Changing an antibody interface against an actinomycete carrier domain

The starting design was an antibody Fv that sat against a carrier domain-containing protein from Actinomycetes, mainly through its VH loops. The structures and binding effects described here came from computer predictions, not experiments.

Target: MEDITVVVAELLEQLASARDVAPDAEPSQIIVSSLDQMRFLVGLEERLDVMLDIGDVLPFDLSGRDALVASVRELLAESGVLS

Starting design: VH: QVQLPESGPRLVKPSETLSLTCSVSGESVGSRDHLWTWIRQHPGKGLEWIGNIYGERYTSYSPSLKTRLTISIDTSKNQFYLRLNSATAADTAVYYCARQGDYYSDDSYYEDDVYVWGQGTTVTVSS VL: DIVMTQSPLSLPVTPGEPASISCRSSQSLLRSNGFSLVDWYLQKPGQSPQLLIYLDSIRASGVPDRFSGSGSGTYFTLKISRVEAEDVGVYYCMQTLTIPKTFGQGTKVEIK

The predicted pose of the binder on its target:
């Protein structure tokens, strides 16, 4: 399986760099706008080579890195990607 | 400098589909830097957010319109579209397309849910 | 849906005098990062809306400094320190915290 924790950390680093925010900042300080959320989603799809079906509400828990990783794993499971 | 002209029929009969085109110049609609948005202005009632699209497949729709609404994009023509089925008189409005993004100012605070608007096109739904 | 309520709905002004428009939200617009997610737009006669203020208090590029925004949680104010004839039109507040994004009813500013 892909290392989801590494993929999330790398995407957060890219987004933090674009926003001139510390790369180890909390996800809620890095993924601030609707555009940040979409960039994160598309980045996940590209890194994992998947297409995600997320409806109208983005499902990411930004309260901490572990919470974000957990919500990404849940989305992948619901999309039939993660086994 | 982005330009966002709207086009489409100005008169739509009740129960028919309202279809509009936003032709974008100065920037790609497939860009990861923006969301592409429809907003309408009702006579005497003000502004209503309709929905947006990011890339070619990620849409967000106003719940009140969701069952009738499709927003789509054609990157080869650099256009995005509004389709609103089963039109009624309540859909009479000026329709704007808009770009949603974070680069409109040198005073960089991190917020990108602001809009640069097209010129607007009036659609009347009438028998 | 978050309801945005503007006051006044009509504001006749004399050039050179100050003007003030308020907007009240049905829920707090304060995000955890300390910003309130309200924007202000001006629609001049015959034009589309244009951004004046975002994040409650930050002027958009090219907007004169006679425009200022302030507020807290659920109550927001747009001020024009000295109204000019070009400032006529309809002013809208907009919340960007939740879907659907929602606008106030508008405040029509016109010369007396």
């Amino acid at each position: 399986m892909e290392d989801i924790t590494v993929v999330v950390a790398e995407l957060l680093e890219q987004l933090a760099s674009a926003r001139d925010v510390a790369p180890d900042a909390e996800p809620s300080q890095i993924i601030v706008s609707s555009l940040d959320q979409m960039r994160f989603l598309v980045g996940l799809e590209e890194r994992l080579d998947v297409m995600l079906d997320i409806g109208d509400v983005l499902p990411f828990d930004l309260s901490g890195r572990d919470a974000l990783v957990a919500s990404v794993r849940e989305l992948l499971a619901e999309s039939g990607v993660l086994s | 400098q982005v330009q966002l002209p709207e086009s489409g029929p100005r008169l739509v009969k009740p129960s028919e589909t309202l279809s509009l085109t936003c032709s974008v110049s100065g920037e790609s609609v497939g860009s990861r830097d923006h969301l592409w948005t429809w907003i309408r202005q009702h006579p005497g009632k003000g502004l209503e957010w309709i929905g947006n699209i990011y890339g070619e497949r990620y849409t967000s729709y106003s719940p009140s319109l969701k069952t009738r609404l499709t927003i789509s994009i054609d990157t080869s023509k650099n256009q995005f579209y509004l389709r609103l089925n089963s039109a009624t008189a309540a859909d009479t409005a000026v329709y704007y397309c808009a770009r949603q993004g974070d680069y409109y100012s040198d005073d960089s605070y991190y917020e990108d849910d602001v809009y640069v608007w097209g010129q607007g096109t009036t659609v009347t739904v009438s028998s | 849906d978050i309801v945005m309520t503007q006051s006044p709905l009509s504001l006749p002004v004399t050039p050179g005098e100050p003007a003030s428009i308020s907007c009240r939200s049905s829920q707090s617009l304060l995000r955890s990062n300390g910003f309130s997610l309200v924007d202000w737009y001006l629609q001049k006669p015959g034009q589309s809306p244009q951004l004046l203020i975002y994040l409650d208090s930050i002027r958009a590029s090219g907007v004169p400094d006679r425009f200022s925004g302030s507020g807290s949680g659920t109550y927001f104010t747009l001020k024009i320190s000295r109204v000019e004839a070009e400032d006529v039109g309809v002013y809208y507040c907009m919340q960007t915290l939740t879907i659907p994004k929602t606008f106030g009813q508008g405040t029509k500013v016109e010369i007396k």

Residues are numbered sequentially along each chain, and antibody residues carry the label VH or VL. In CDR-H2, VH Tyr54 and VH Tyr58 lay along a target helix bearing Leu35, Met38, Leu41 and Val42. Salt bridges joined VH Arg32 to target Glu46, VH Asp33 to Arg39, VH Arg57 to Glu45 and framework VH Lys66 to Asp56. VL Arg31 held the target loop at Val32. In each round, a script made substitutions in the running best, initially this design.

Round 1 combined VH R57G and Y58S in CDR-H2 with VH D112N in CDR-H3. Following these substitutions, predicted binding was far worse than for the starting design. No reliable pose emerged. Glycine and serine probably could not replace the salt bridge to target Glu45 and the ring covering Met38, Leu41 and Val42, although no substitution was tested separately.

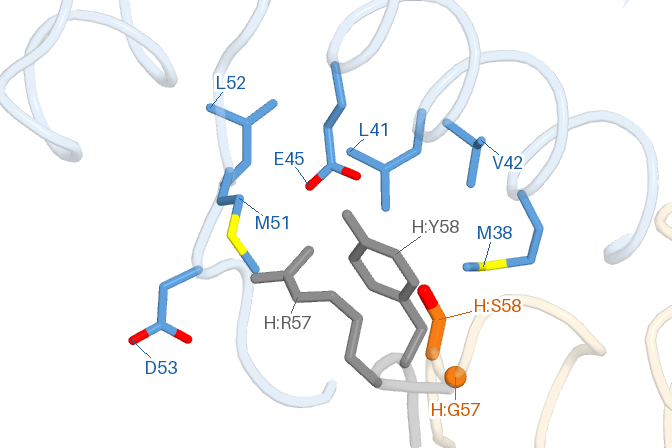
VH Y58S and R57G, overlaid on the earlier pose near target Met38, Leu41, Val42 and Glu45, with old side chains gray, new ones orange and target residues blue. In every panel, a dashed line is a polar contact in that particular model; the text goes by what most predictions agree on, which may be fewer bonds.

Round 2 tested VH Y54E alone. Owing to this substitution, the modelled complex weakened greatly, and the antibody could not be placed with confidence. The tyrosine had rested on target Leu35, Met38 and Val42. Glutamate likely suited that greasy patch poorly, since it offers less surface and is costly to strip of water.

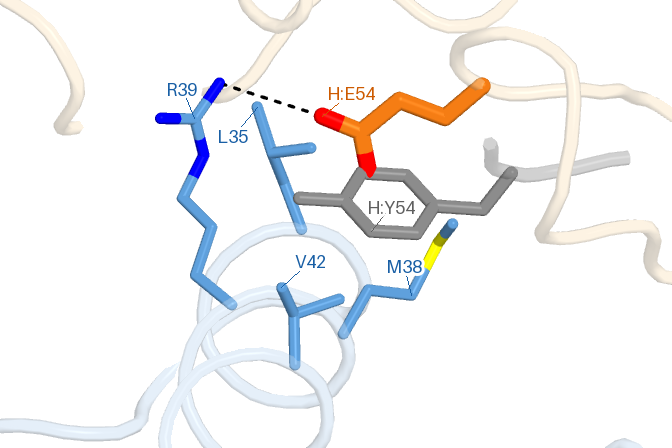
VH Y54E beside target Leu35, Met38, Arg39 and Val42.

Round 3 introduced VH D112L in CDR-H3. It seemed to leave predicted affinity higher, and the variant became the running best. Aspartate had touched target Ser33, whereas leucine also reached Val32. VH Gln100 and VH Asp102 gained hydrogen bonds to target Ser34 and Ser33, respectively. Removing a charge beside a nonpolar residue may have helped the loop settle.

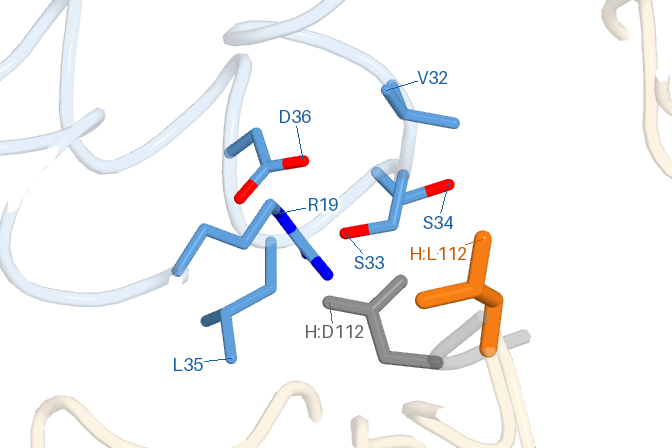
VH D112L near target Val32, Ser33 and Ser34.

Round 4 brought together VH G55L, Y58H and S60L in CDR-H2 and VL N33E in CDR-L1. Following these substitutions, the target was predicted to be bound better, and all four were carried forward. VH Leu55 reached target Val42, where glycine had made no lasting contact, and VH Leu60 lay against Met38 and Asp56, where serine had only grazed Asp56. VH His58 covered less of the helix than tyrosine but kept the hydrogen bond to Glu45. VL Glu33 held no stable contact. Added nonpolar packing was a plausible cause, though the credit could not be divided.

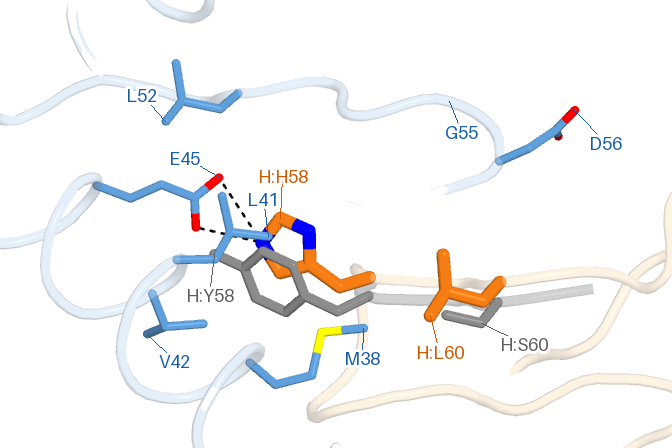
VH Y58H and S60L with target Met38, Leu41, Glu45 and Asp56.

Round 5 tried VH D33G, Y54R and D102P, spanning all three VH loops, with VL F35K in CDR-L1. Owing to this set, predicted binding weakened sharply, leaving no trustworthy pose. The set removed the acidic partners of target Arg39 and Arg19 and took aromatic rings away from the helix and Val32. Any of these losses could have contributed.

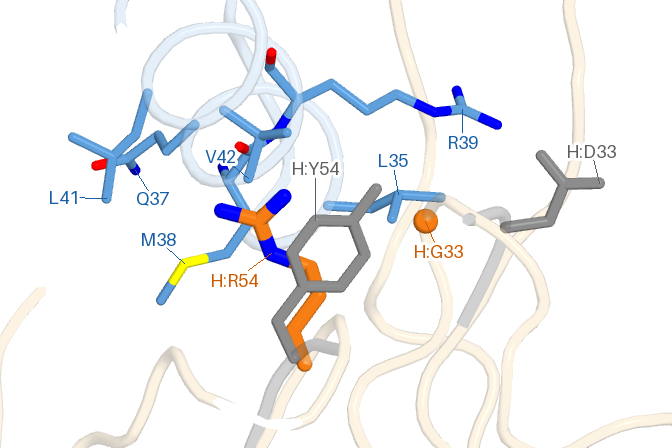
VH Y54R and D33G, overlaid on the earlier pose near target Leu35, Met38, Arg39 and Val42.

Round 6 made VH R32M, D33W and L35D in CDR-H1, plus VH D113K in CDR-H3. These appeared to leave predicted affinity far lower. The salt bridges to target Glu46 and Arg39 disappeared, although tryptophan still leaned on Arg39. VH Asp35 only brushed a surface where leucine had fitted against Ser34, Leu35 and Met38, and VH Lys113 lost the hydrogen bonds to Ser34. Polar pairing and nonpolar packing probably both suffered.

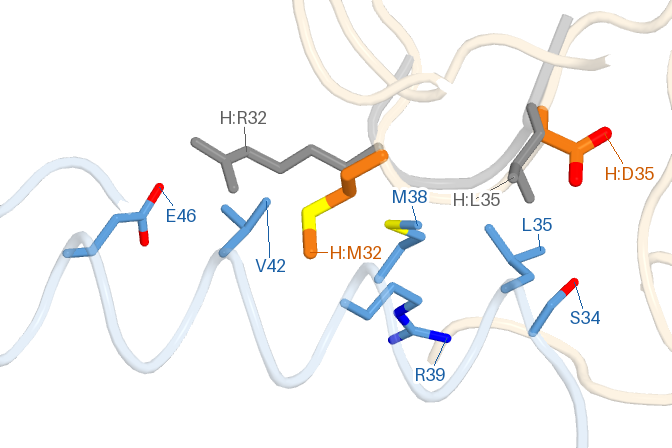
VH L35D and R32M near target Leu35, Met38, Arg39 and Glu46.

Round 7 tested VL I58N in CDR-L2. Following this substitution, the target was expected to be bound about as well as by the running best, which stayed in place. Neither side chain engaged the target, and the loss of a contact between VL Phe35 and target Val32 had no evident cost.

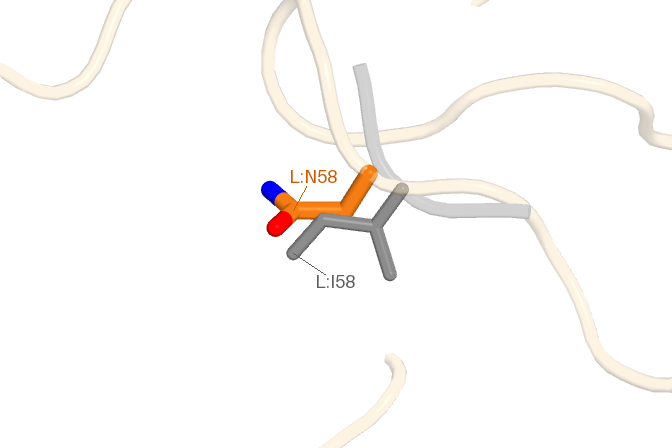
VL I58N, with no target residue close enough to be drawn.

Round 8 joined VH Y54M and R57G to VL R31I in CDR-L1. Owing to these substitutions, the computed complex became much weaker. Methionine still touched target Leu35 and Met38 but missed Val42, while glycine gave up the Glu45 salt bridge and the contact with Met51. Isoleucine stayed against Val32 but lacked arginine's hydrogen bonds to the target backbone. Keeping some nonpolar contact was apparently not enough.

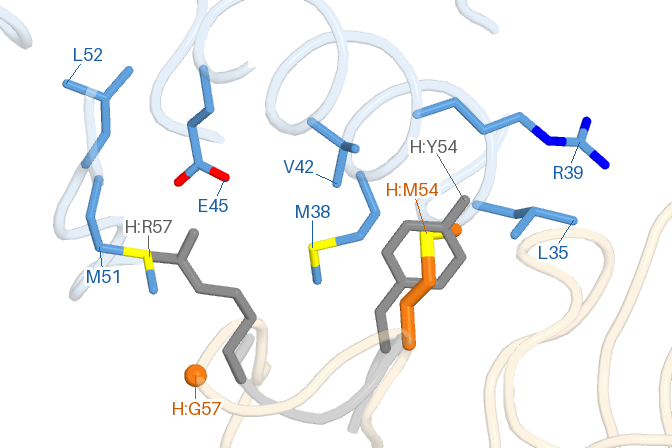
VH Y54M and R57G near target Leu35, Met38, Val42, Glu45 and Met51.

Round 9 comprised VH R32S, D33N, H58Y and Y110H, the last in CDR-H3. Together they seemed to leave predicted affinity about where it was, and none was kept. The salt bridge to target Glu46 and a contact with Arg19 were lost. However, VH Asn33 hydrogen-bonded to Arg39, and the restored VH Tyr58 still bonded to Glu45. This suggested that a neutral partner could serve Arg39 and that the Glu46 bridge was dispensable, unless gains elsewhere masked the losses.

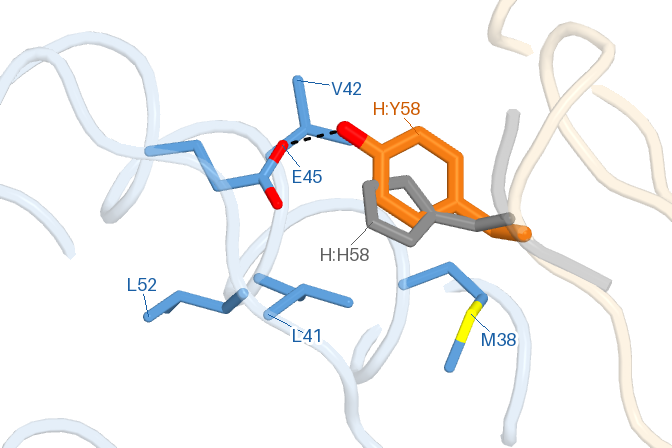
VH H58Y with target Leu41, Val42 and Glu45.

Round 10 tested VH L112F. Following this substitution, predicted binding roughly matched the running best, so leucine remained. Phenylalanine left target Val32 and Ser33 and only skimmed Arg19. Since that cost little, the gain in round 3 may have owed more to removing aspartate than to leucine's particular fit.

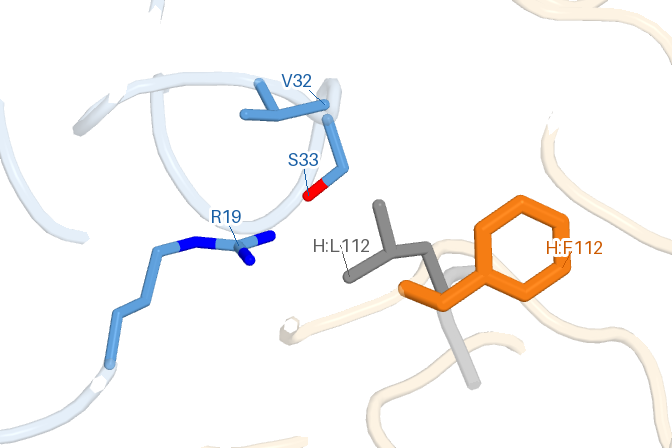
VH L112F near target Arg19, Val32 and Ser33.

Round 11 combined VH H34A in CDR-H1, VH Y110K and VL F35R. Owing to these substitutions, the modelled complex strengthened, and the variant became the running best. VL Arg35 kept phenylalanine's contact with target Val32 and added a hydrogen bond to the backbone of Gln29. VH Ala34, like histidine, hardly met the target, and VH Lys110 lost tyrosine's contact with Arg19. Elsewhere, VH Tyr54 reached Arg39, VH Tyr61 formed a backbone hydrogen bond with Asp56, and VL Ile99 met Leu58. Arginine's ability to pack and donate hydrogen bonds offered one explanation, but its contribution was not isolated.

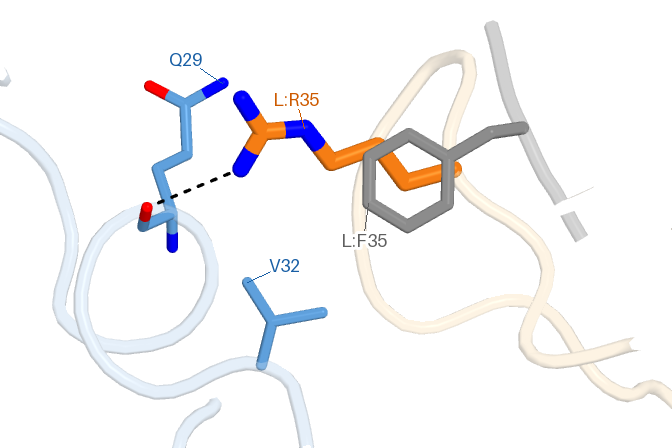
VL F35R beside target Gln29 and Val32.

Round 12 tested VH D33G by itself. It appeared to leave predicted affinity far lower. The salt bridge to target Arg39 vanished, as did the contacts of VH Tyr54 with Arg39 and of VH Leu60 and VH Tyr61 with Asp56. Asparagine had been tolerated here, while tryptophan had appeared in a much weaker variant, so the position probably needed a side chain that accepts hydrogen bonds from Arg39. Glycine may also have loosened the loop.

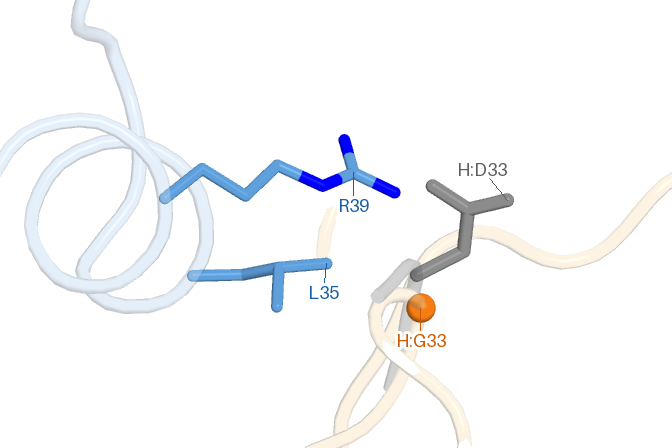
VH D33G near target Leu35 and Arg39.

Round 13 replaced three arginines through VH R57Y, VL R31I and VL R35K. Following these substitutions, the target was predicted to be bound worse than by the running best. Tyrosine lay against target Met51 but made no salt bridge with Glu45. Isoleucine touched only Val32, losing Ser28, Leu62 and a backbone hydrogen bond. Lysine kept the positive charge but no persistent contact, hinting that charge alone was insufficient at VL position 35.

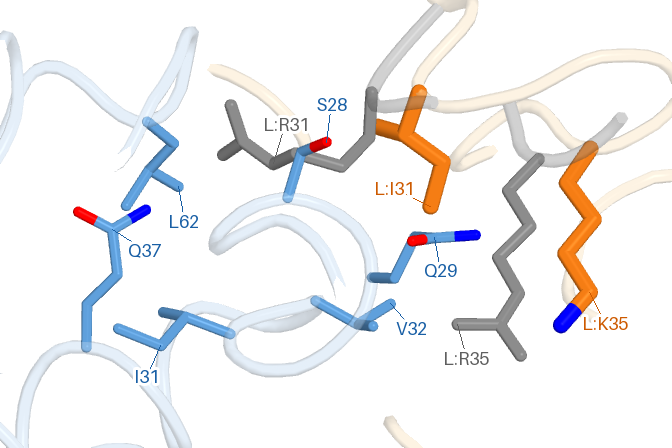
VL R31I and R35K near target Ser28, Gln29, Val32 and Leu62.

Round 14 made VH T59I in CDR-H2 with VL S32T and R35N in CDR-L1. Owing to this combination, predicted binding weakened. VH position 59 remained peripheral, and VL Thr32 added a hydrogen bond to target Ser28 and a contact with Ser63. The shorter VL Asn35, however, no longer held Gln29 or Val32, and VH Leu60 and VH Tyr61 let go of Asp56. Those losses presumably outweighed the additions.

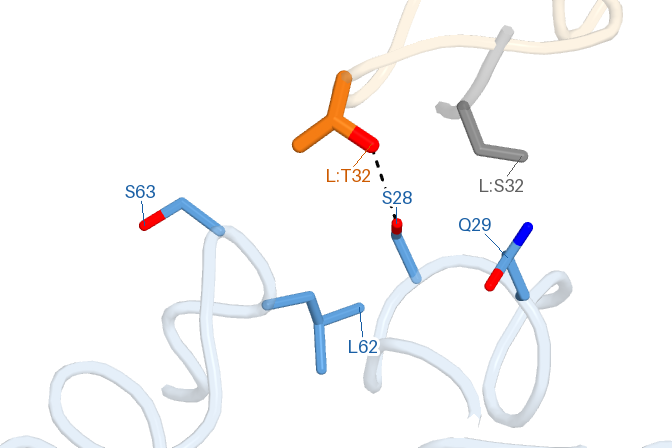
VL S32T near target Ser28 and Ser63.

Round 15 returned to VL I58N, now on the newer running best. It seemed to leave predicted affinity essentially unchanged and was not adopted. Both side chains again lay away from the target.

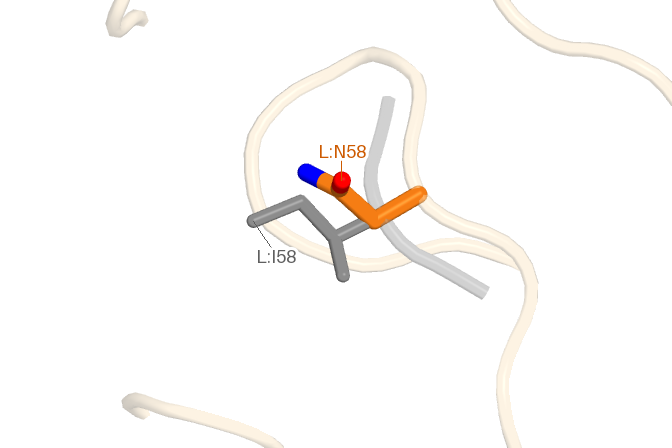
VL I58N, with no target residue within drawing range.

Round 16 combined VH A34I, VH G101L in CDR-H3, VL R35Y and VL K101F in CDR-L3. Following these substitutions, predicted binding was worse than for the running best. The pose shifted. VL Phe101 lay on target Ser34 and Leu35 in place of lysine's hydrogen bond to Ser34, while VL Tyr35 lost arginine's hold on Gln29 and Val32. Neither new VH side chain gained a firm contact, and VH Tyr54 came off Leu35. The added bulk may have displaced the antibody.

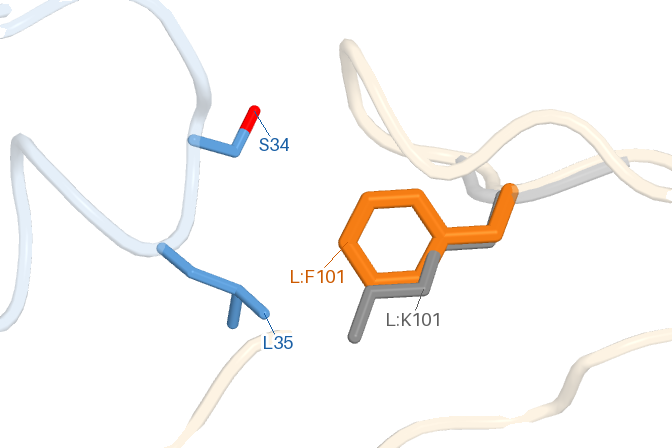
VL K101F beside target Ser34 and Leu35, with the earlier antibody overlaid on the new pose.

Round 17 tried VH Y54T, L60S and G101P. Owing to these substitutions, the modelled complex weakened greatly, and no dependable pose was found. Smaller side chains replaced the ring spanning target Leu35, Met38, Arg39 and Val42 and the leucine resting on Asp56 and Leu58. Lost packing was a likely cause, though proline could also have distorted CDR-H3.

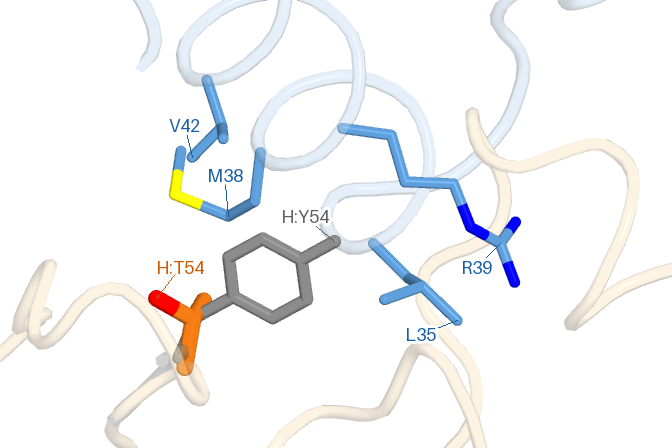
VH Y54T, overlaid on the earlier pose near target Leu35, Met38, Arg39 and Val42.

The best design overall came from round 11. It carried VH H34A, G55L, Y58H, S60L, Y110K and D112L with VL N33E and F35R. Its interface was modelled with confidence, and its predicted binding was far better than that of the starting design.

Final design: VH: QVQLPESGPRLVKPSETLSLTCSVSGESVGSRDALWTWIRQHPGKGLEWIGNIYLERHTLYSPSLKTRLTISIDTSKNQFYLRLNSATAADTAVYYCARQGDYYSDDSYKELDVYVWGQGTTVTVSS VL: DIVMTQSPLSLPVTPGEPASISCRSSQSLLRSEGRSLVDWYLQKPGQSPQLLIYLDSIRASGVPDRFSGSGSGTYFTLKISRVEAEDVGVYYCMQTLTIPKTFGQGTKVEIK

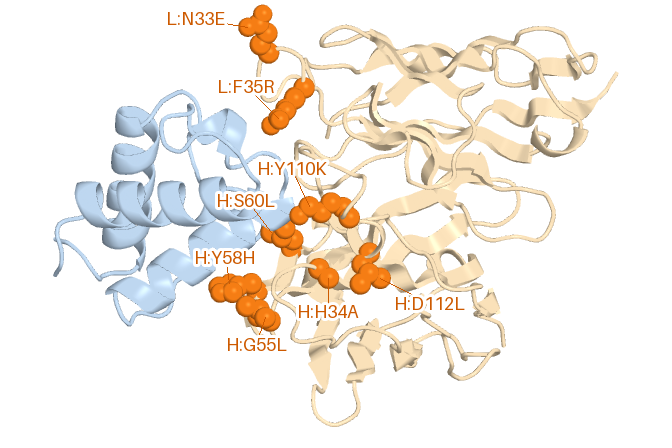
The whole final complex, with the target pale blue, the antibody pale orange and side chains that differ from the start as orange spheres.

The predictions favored covering the target's Leu35, Met38, Leu41 and Val42 with nonpolar surface, centered on VH Tyr54 and flanked by VH Leu35, VH Leu55 and histidine or tyrosine at VH 58. They also favored polar partners around that patch: aspartate, or perhaps asparagine, at VH 33 for target Arg39, and VH Arg57 for Glu45. Along the target's loops, the preferred design placed VH Leu60 and VH Lys66 at Asp56, and VL Arg31 and VL Arg35 around Gln29 and Val32, where arginine could both pack and bond to backbone. At VH 112, a nonpolar side chain was preferred to aspartate.

The clearest things to avoid, each predicted from a single substitution, were glutamate at VH 54 and glycine at VH 33. Every other replacement of VH Tyr54, and every replacement of VH Arg57, VL Arg31 or VL Arg35, also came with weaker predicted binding, though always alongside other changes.